How can a small helical protein cover a greasy surface while also accommodating the hydroxyl groups and charges around it? That is the problem posed by this site on the Rpn family recombination-promoting nuclease/putative transposase from Succinatimonas hippei. All structures and outcomes here come from a structural model, so they are plausible predictions that no measurement has confirmed.

Target: LNDAFFKNLFGRPGHEKYLISLLNSMFESFHQGRRIVIQTLSYLNREIDPITDNGKACRMDLMAQIDDGSIIDIEIQLLNSSSNTIRKRTLYYFSKLYERGIKSGDDYVNLRPCIMVNIVNFKLDEDEEFLSRYQLRKYNHDRILNDDIDFFFIELLS

Starting minibinder: MTAAEAAKKELKKQIELVAADKSLTSRQKIRLLSLFIKYLVNDGDKITGEDFEILAKQAYDEVVNQ

Folding the sequences together gives this model.
Amino acid sequence: LNDAFFKNLFGRPGHEKYLISLLNSMFESFHQGRRIVIQTLSYLNREIDPITDNGKACRMDLMAQIDDGSIIDIEIQLLNSSSNTIRKRTLYYFSKLYERGIKSGDDYVNLRPCIMVNIVNFKLDEDEEFLSRYQLRKYNHDRILNDDIDFFFIELLS
Amino acid sequence: MTAAEAAKKELKKQIELVAADKSLTSRQKIRLLSLFIKYLVNDGDKITGEDFEILAKQAYDEVVNQ
Repeated sequence: LNDAFFKNLFGRPGHEKYLISLLNSMFESFHQGRRIVIQTLSYLNREIDPITDNGKACRMDLMAQIDDGSIIDIEIQLLNSSSNTIRKRTLYYFSKLYERGIKSGDDYVNLRPCIMVNIVNFKLDEDEEFLSRYQLRKYNHDRILNDDIDFFFIELLS
Repeated sequence: MTAAEAAKKELKKQIELVAADKSLTSRQKIRLLSLFIKYLVNDGDKITGEDFEILAKQAYDEVVNQ
């Protein structure tokens, strides 16, 4: 399995339109929640330092900033892994990325949405759905907490 | 041009065709793009441009005819 192909096509400067096409097709597939339509994006540095001295360093597969200032992290996991491992990793990466969006003294309103996109080569659930979106929602209600945490999964095997 | 370069060129063409096809729903578009990604991460160094074009047409027919 070859994730280098994915990065060379979608993460290469000058190839933004291919990544935009992929992401917009994904975003436009969902009719509820924040509507996201990308016109332009900029690739970002993929290396994230540990939050603490003993923390875990991260190297994202592909990171970009879109029109409204939101950050997108795109991870491709081709080797078989457990659904729980991927779910925990995406939360950990979100946490590191989100924490970096603000420095001491900044107002919390300056935090930017961090959109996590996970492309996996295995099934996450027992259903046949290849595409899913997870948001934080008020229990037993349609209201989402905010747009800052927004997780997408694309299952290549489903 | 090598086979791998030809396959990448064909993939870019297919992504553009899918994006521009107004007859496709957004869900059909993302399904097609995910299938293209699946084909190339599994066999991308071995697939010719002609092989990929055949696979892309088959995927298109399957997704449209569901």

Each variant mutates the binder and is compared with the parent sequence, the best design up to that point.

## Variant 1

Binder Glu16 forms a salt bridge with target Lys17 and a hydrogen bond with target Tyr18, while binder Lys29 grazes target Ser25. What do Glu16Gln and Lys29Ala do?

Prediction: The pair is computed to be unfavorable and is dropped. Gln16 still rests against Tyr18 but loses the salt bridge and hydrogen bond, the likeliest cost.

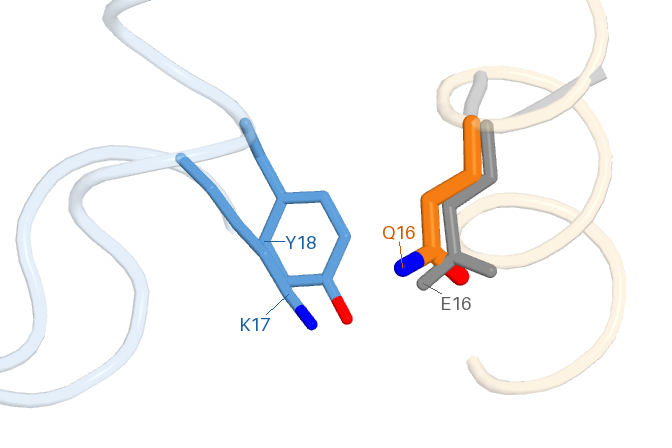
Glu16Gln near target Lys17 and Tyr18, with the old side chain gray, the new one orange and target residues blue. Each close-up shows one of several predicted models, with close polar atoms joined by dashes; the discussion ignores those that don't recur across predictions.

## Variant 2

Ile30, on the binder's second helix, lies against target Ser25, Met26 and Phe130, and binder Asn42 meets target Leu1. How do Ile30Trp and Asn42Leu fare?

Prediction: Predicted affinity decreases sharply, and the parent sequence stays. The binder cannot be placed reliably. Tryptophan may be too bulky here, although Asn42Leu could contribute.

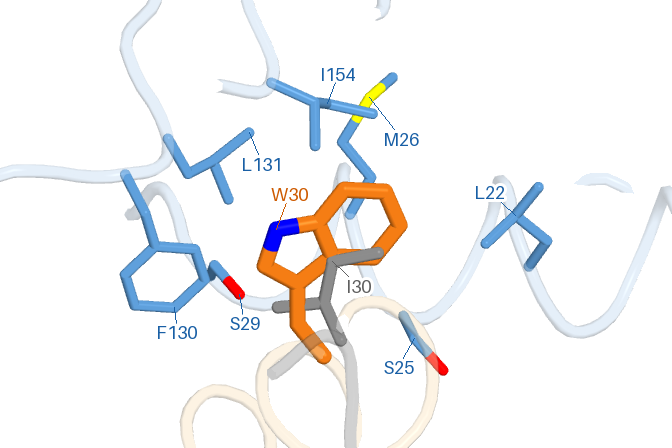
Ile30Trp with target Ser25, Met26 and Phe130.

## Variant 3

What happens at that same patch with Ile30Leu alone?

Prediction: Predicted affinity is about the same, so Ile30 remains. Leucine keeps the old contacts and adds target Leu131, suggesting that the exact branching matters little.

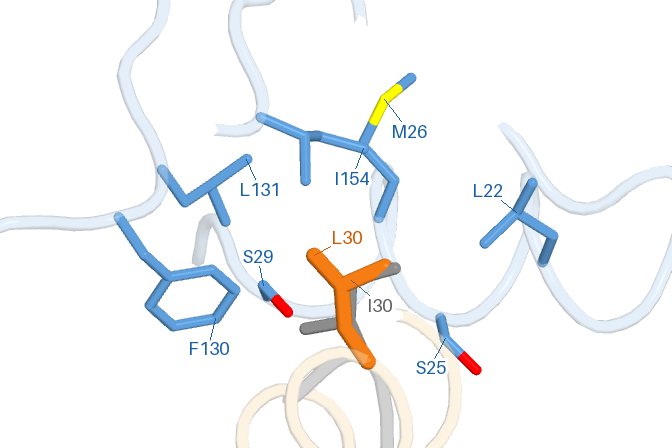
Ile30Leu with target Met26, Phe130 and Leu131.

## Variant 4

Ala7, on the binder's first helix, has no consistent contact with the target. Does Ala7Leu matter?

Prediction: Predicted affinity increases, and Leu7 joins the parent sequence. It also lacks a consistent contact, while binder Lys8 leaves target Phe5 and sits near target Arg12. These contacts do not explain the gain.

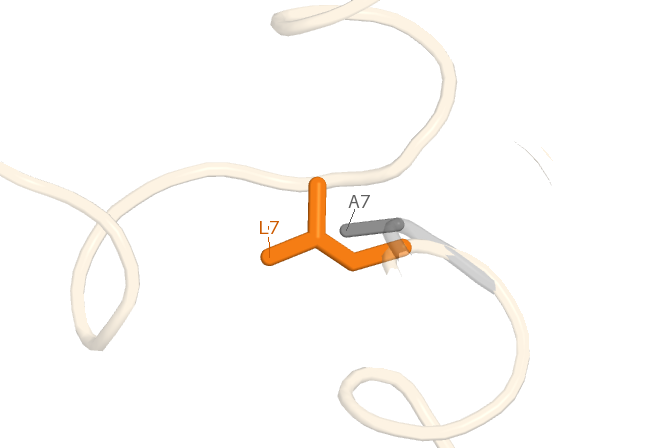
Ala7Leu, with no target residue near enough to draw.

## Variant 5

Binder Leu11 touches target Leu9, and binder Ser34 brushes target Phe130, Ile154 and Leu156. What follows from Leu11Phe with Ser34Phe?

Prediction: The combination is computed to be strongly unfavorable and is discarded. No dependable bound arrangement emerges. Either ring might crowd the interface.

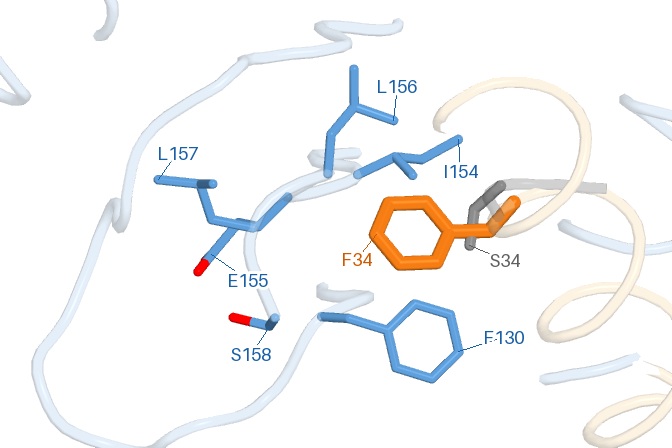
Ser34Phe with target Phe130, Ile154 and Leu156.

## Variant 6

Binder Ile37 nestles among target Phe6, Phe10, Leu22 and Leu156. Binder Val41 touches target Leu78 and shares a backbone hydrogen bond with target Asn2. What about Ile37Val and Val41Ala?

Prediction: Predicted affinity decreases, so neither is kept. Ala41 preserves its contacts, but Val37 no longer reaches Phe10 or Leu22, probably leaving the hydrophobic pocket underfilled.

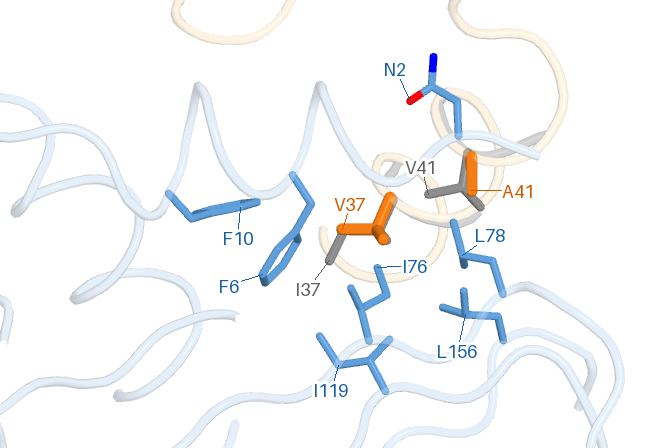
Ile37Val and Val41Ala with target Phe6, Phe10, Leu78 and Leu156.

## Variant 7

Binder Arg31 leans on target Phe130 and hydrogen-bonds to the backbone of target Ser158. Binder Ser34 skims target Phe130, Ile154 and Leu156. How do Arg31Lys and Ser34Ala compare?

Prediction: They are computed to be neutral, and the parent sequence stands. Lys31 retains Phe130 without the hydrogen bond, which therefore seems dispensable. Ala34 lightly contacts Ile154 and Leu156.

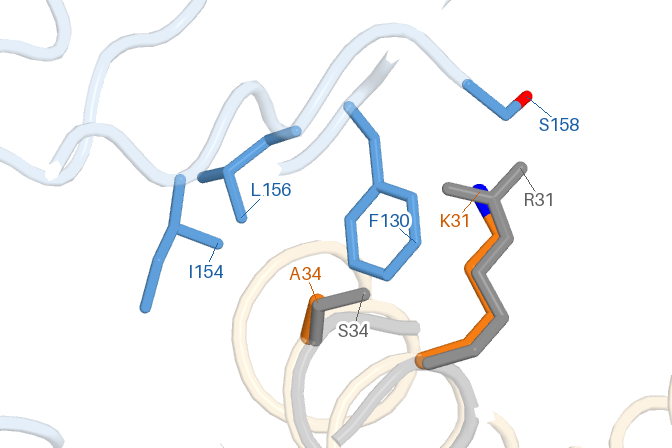
Arg31Lys and Ser34Ala with target Phe130, Ile154, Leu156 and Ser158.

## Variant 8

Binder Lys8 hydrogen-bonds to target Asn8 near the positively charged target Arg12, and binder Ser26 rests on target Glu28. What is the effect of Lys8Leu with Ser26Ala?

Prediction: The pair is computed to be favorable and is carried forward. Leu8 meets target Phe5 and Leu9, Ala26 touches target Glu28 and Ser29, and binder Ala4 also reaches Phe5. Reduced charge repulsion and added nonpolar contact may help, though neither mutation is tested alone.

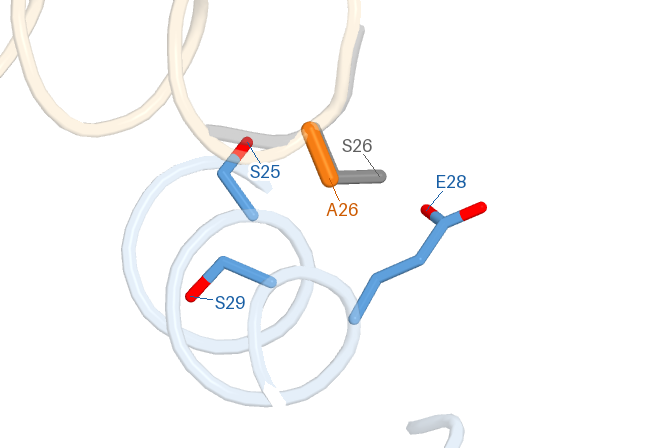
Ser26Ala with target Ser25, Glu28 and Ser29.

## Variant 9

Binder Ile30 now contacts target Leu22, Ser25, Met26 and Phe130, sharing Leu22 with binder Leu33. What do Ile30Ala and Leu33Tyr do together?

Prediction: Predicted affinity increases, and both enter the parent sequence. Ala30 keeps only Ser25 and Phe130, while Tyr33 spreads across target Ser21, Leu22 and Ser25 and hydrogen-bonds to Ser21. A ring bearing a hydroxyl plausibly suits this partly polar helix face, and alanine may give it room, but the gain belongs to the pair.

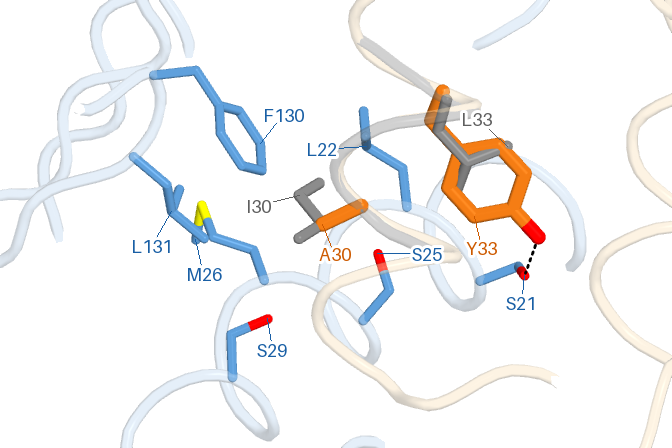
Ile30Ala and Leu33Tyr with target Ser21, Leu22, Ser25 and Phe130.

## Variant 10

Binder Lys12 lies along target His15 and Tyr18, hydrogen-bonding to the histidine. How does Lys12Met fare?

Prediction: Predicted affinity hardly moves, and Lys12 stays. Methionine touches both rings without the hydrogen bond, so a long side chain may be sufficient.

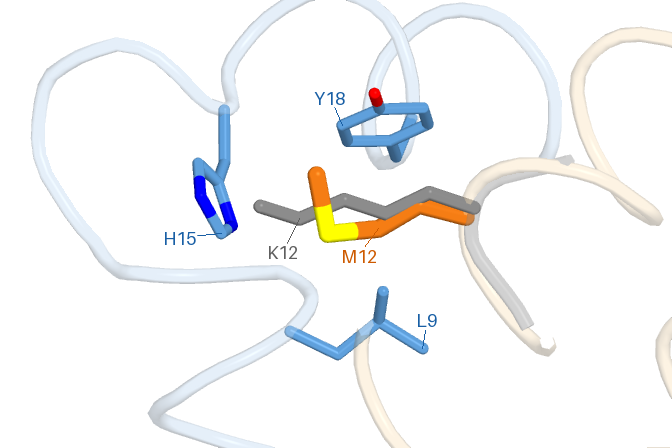
Lys12Met with target Leu9, His15 and Tyr18.

## Variant 11

Binder Glu16 bonds with target Lys17 and Tyr18, while binder Ile37 occupies the pocket of target Phe6, Phe10, Leu22, Ile119 and Leu156. What comes of Glu16Ile and Ile37Phe?

Prediction: Predicted affinity decreases, and both are set aside. Ile16 touches Tyr18 but forfeits the salt bridge and hydrogen bond, and Phe37 loses Leu22 and Ile119. Missing polar bonds, a poorer pocket fit or both could be responsible.

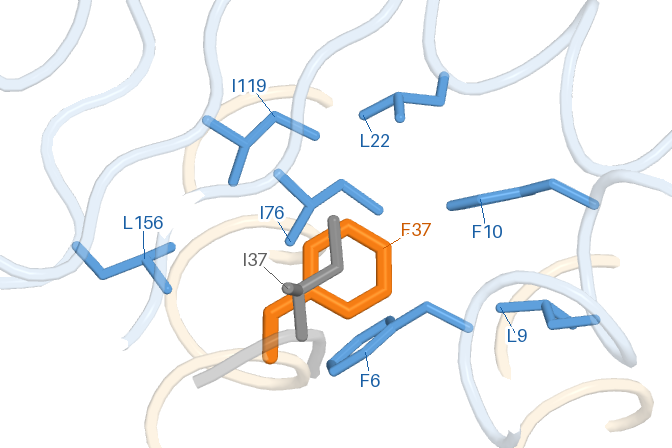
Ile37Phe with target Phe6, Phe10, Leu22, Ile119 and Leu156.

## Variant 12

Binder Ile15 contacts target Leu9, Phe10 and Tyr18. Binder Arg27 makes a salt bridge to target Glu129, a backbone hydrogen bond to target Ser29 and contact with target Phe130. What about Ile15Leu and Arg27Gln?

Prediction: This variant is computed to be unfavorable and is not kept. Leu15 has the same neighbors, and Gln27 loses only the salt bridge. That points to the missing charge, although leucine's shape may also matter.

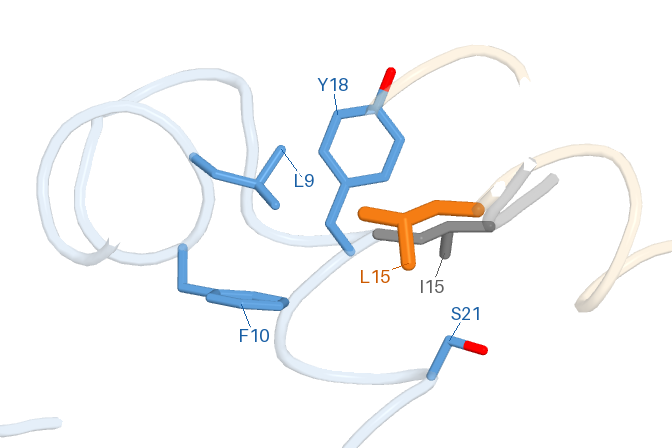
Ile15Leu with target Leu9, Phe10 and Tyr18.

## Variant 13

Arg31 reaches target Phe130 and Ser158 from within the binder's second helix. What does Arg31Pro do?

Prediction: Predicted affinity decreases greatly, so Arg31 stays. Pro31 touches Phe130 but loses the Ser158 bond, and binder Arg27 loses its salt bridge. Since lysine is tolerated without the Ser158 bond, proline probably acts by distorting the helix.

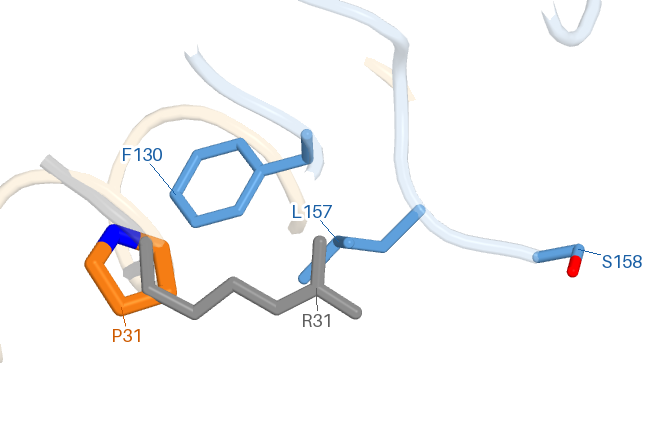
Arg31Pro with target Phe130, Leu157 and Ser158.

## Variant 14

Binder Leu7 now touches target Phe5, and binder Ala30 meets target Ser25 and Phe130. How do Leu7Ile and Ala30Thr compare?

Prediction: Computed affinity is essentially unchanged, and neither is adopted. Ile7 keeps Phe5. Thr30 hydrogen-bonds to target Ser25, Ser29 and the Met26 backbone, but binder Tyr33 loses its bond to target Ser21, so gains and losses may cancel.

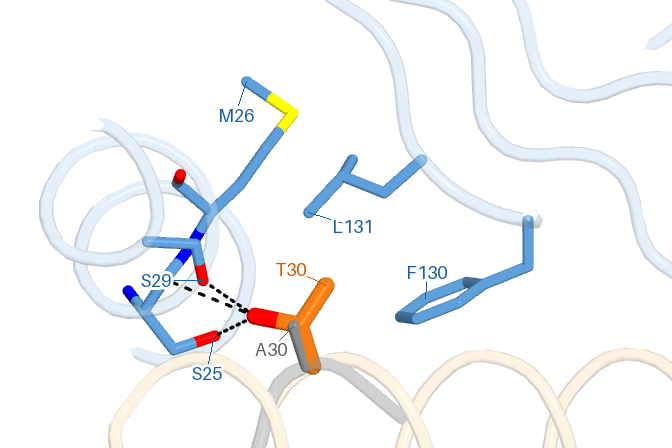
Ala30Thr with target Ser25, Met26, Ser29 and Phe130.

## Variant 15

Binder Ala30 and Ser34 both touch target Phe130, and Ala30 also meets target Ser25. What results from Ala30Val and Ser34Ala?

Prediction: The pair is computed to be neutral, leaving the parent sequence in place. Val30 adds target Met26 and Leu131, but Ala34 leaves Phe130, and binder Tyr33 and Ile37 lose some contacts. Packing seems merely redistributed.

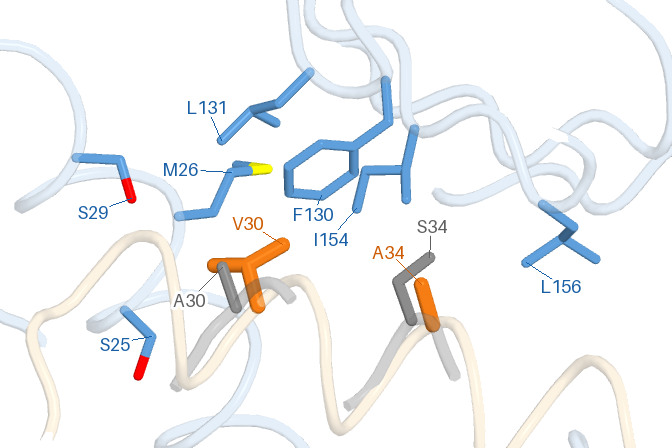
Ala30Val and Ser34Ala with target Ser25, Met26, Phe130 and Leu131.

## Variant 16

Binder Leu8 rests on target Leu9, while binder Arg27 engages target Ser29, Glu129 and Phe130. What happens with Leu8Arg and Arg27His?

Prediction: Predicted affinity decreases, and both are dropped. Arg8 only grazes target Asn8, and His27 keeps Ser29 and Phe130 without the Glu129 salt bridge. Lost nonpolar contact and lost charge pairing may each contribute.

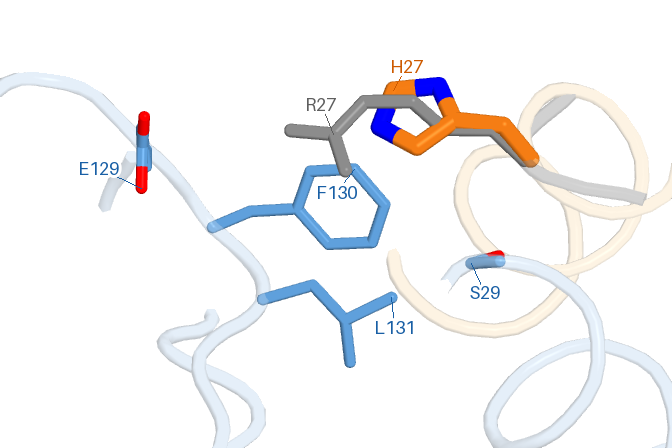
Arg27His with target Ser29, Glu129 and Phe130.

## Variant 17

With binder Leu8 still against target Leu9, what does Leu8Ile do?

Prediction: Predicted affinity holds about level, and Leu8 is retained. Ile8 touches target Phe5 instead, apparently an equivalent hydrophobic contact.

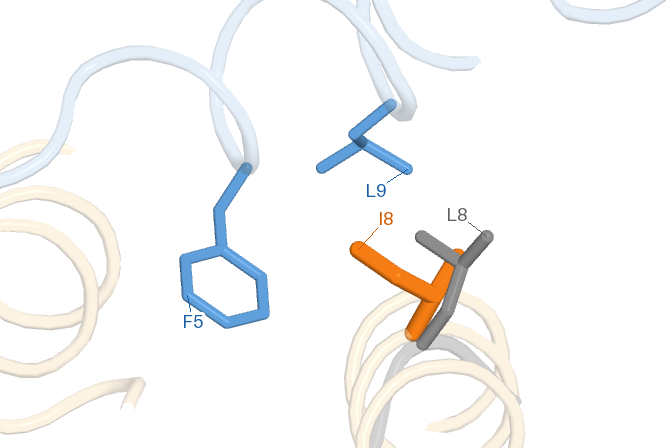
Leu8Ile with target Phe5 and Leu9.

## What the target favors

The best design is variant 9, carrying Ala7Leu, Lys8Leu, Ser26Ala, Ile30Ala and Leu33Tyr. Its predicted affinity is far above that of the start, and its interface is modelled with confidence.

Best sequence: MTAAEALLKELKKQIELVAADKSLTARQKARLYSLFIKYLVNDGDKITGEDFEILAKQAYDEVVNQ

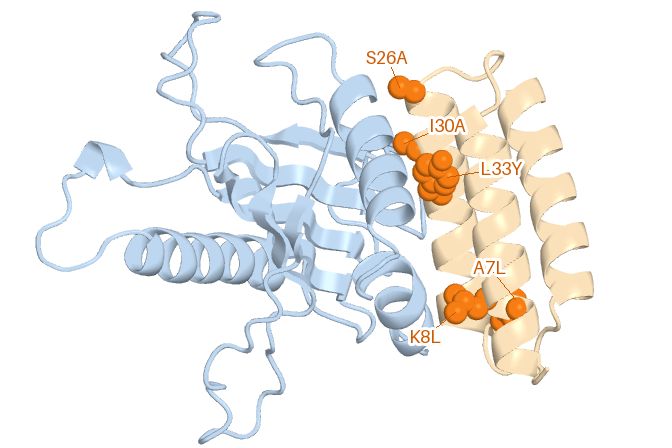
The whole final complex, with the target pale blue, the binder pale orange and side chains that differ from the start as orange spheres.

On the binder's first helix, the predictions favor aliphatic side chains at positions 7, 8, 11 and 15, covering target Phe5, Leu9, Phe10 and Tyr18. On the second, they favor Ile37 in the hydrophobic pocket and Tyr33 against target Ser21 and Leu22, together with alanine at 26 and a small or medium residue at 30. At the edges, they favor binder Glu16 opposite target Lys17 and binder Arg27 opposite target Glu129. Binder position 12 accepts methionine, 31 lysine and 34 alanine.

The predictions argue against proline within the second helix. With less certainty, because the mutations come in pairs, they also argue against removing either salt bridge, placing a positive charge at binder position 8, shrinking or enlarging Ile37, and putting large aromatic rings at 11, 30 or 34.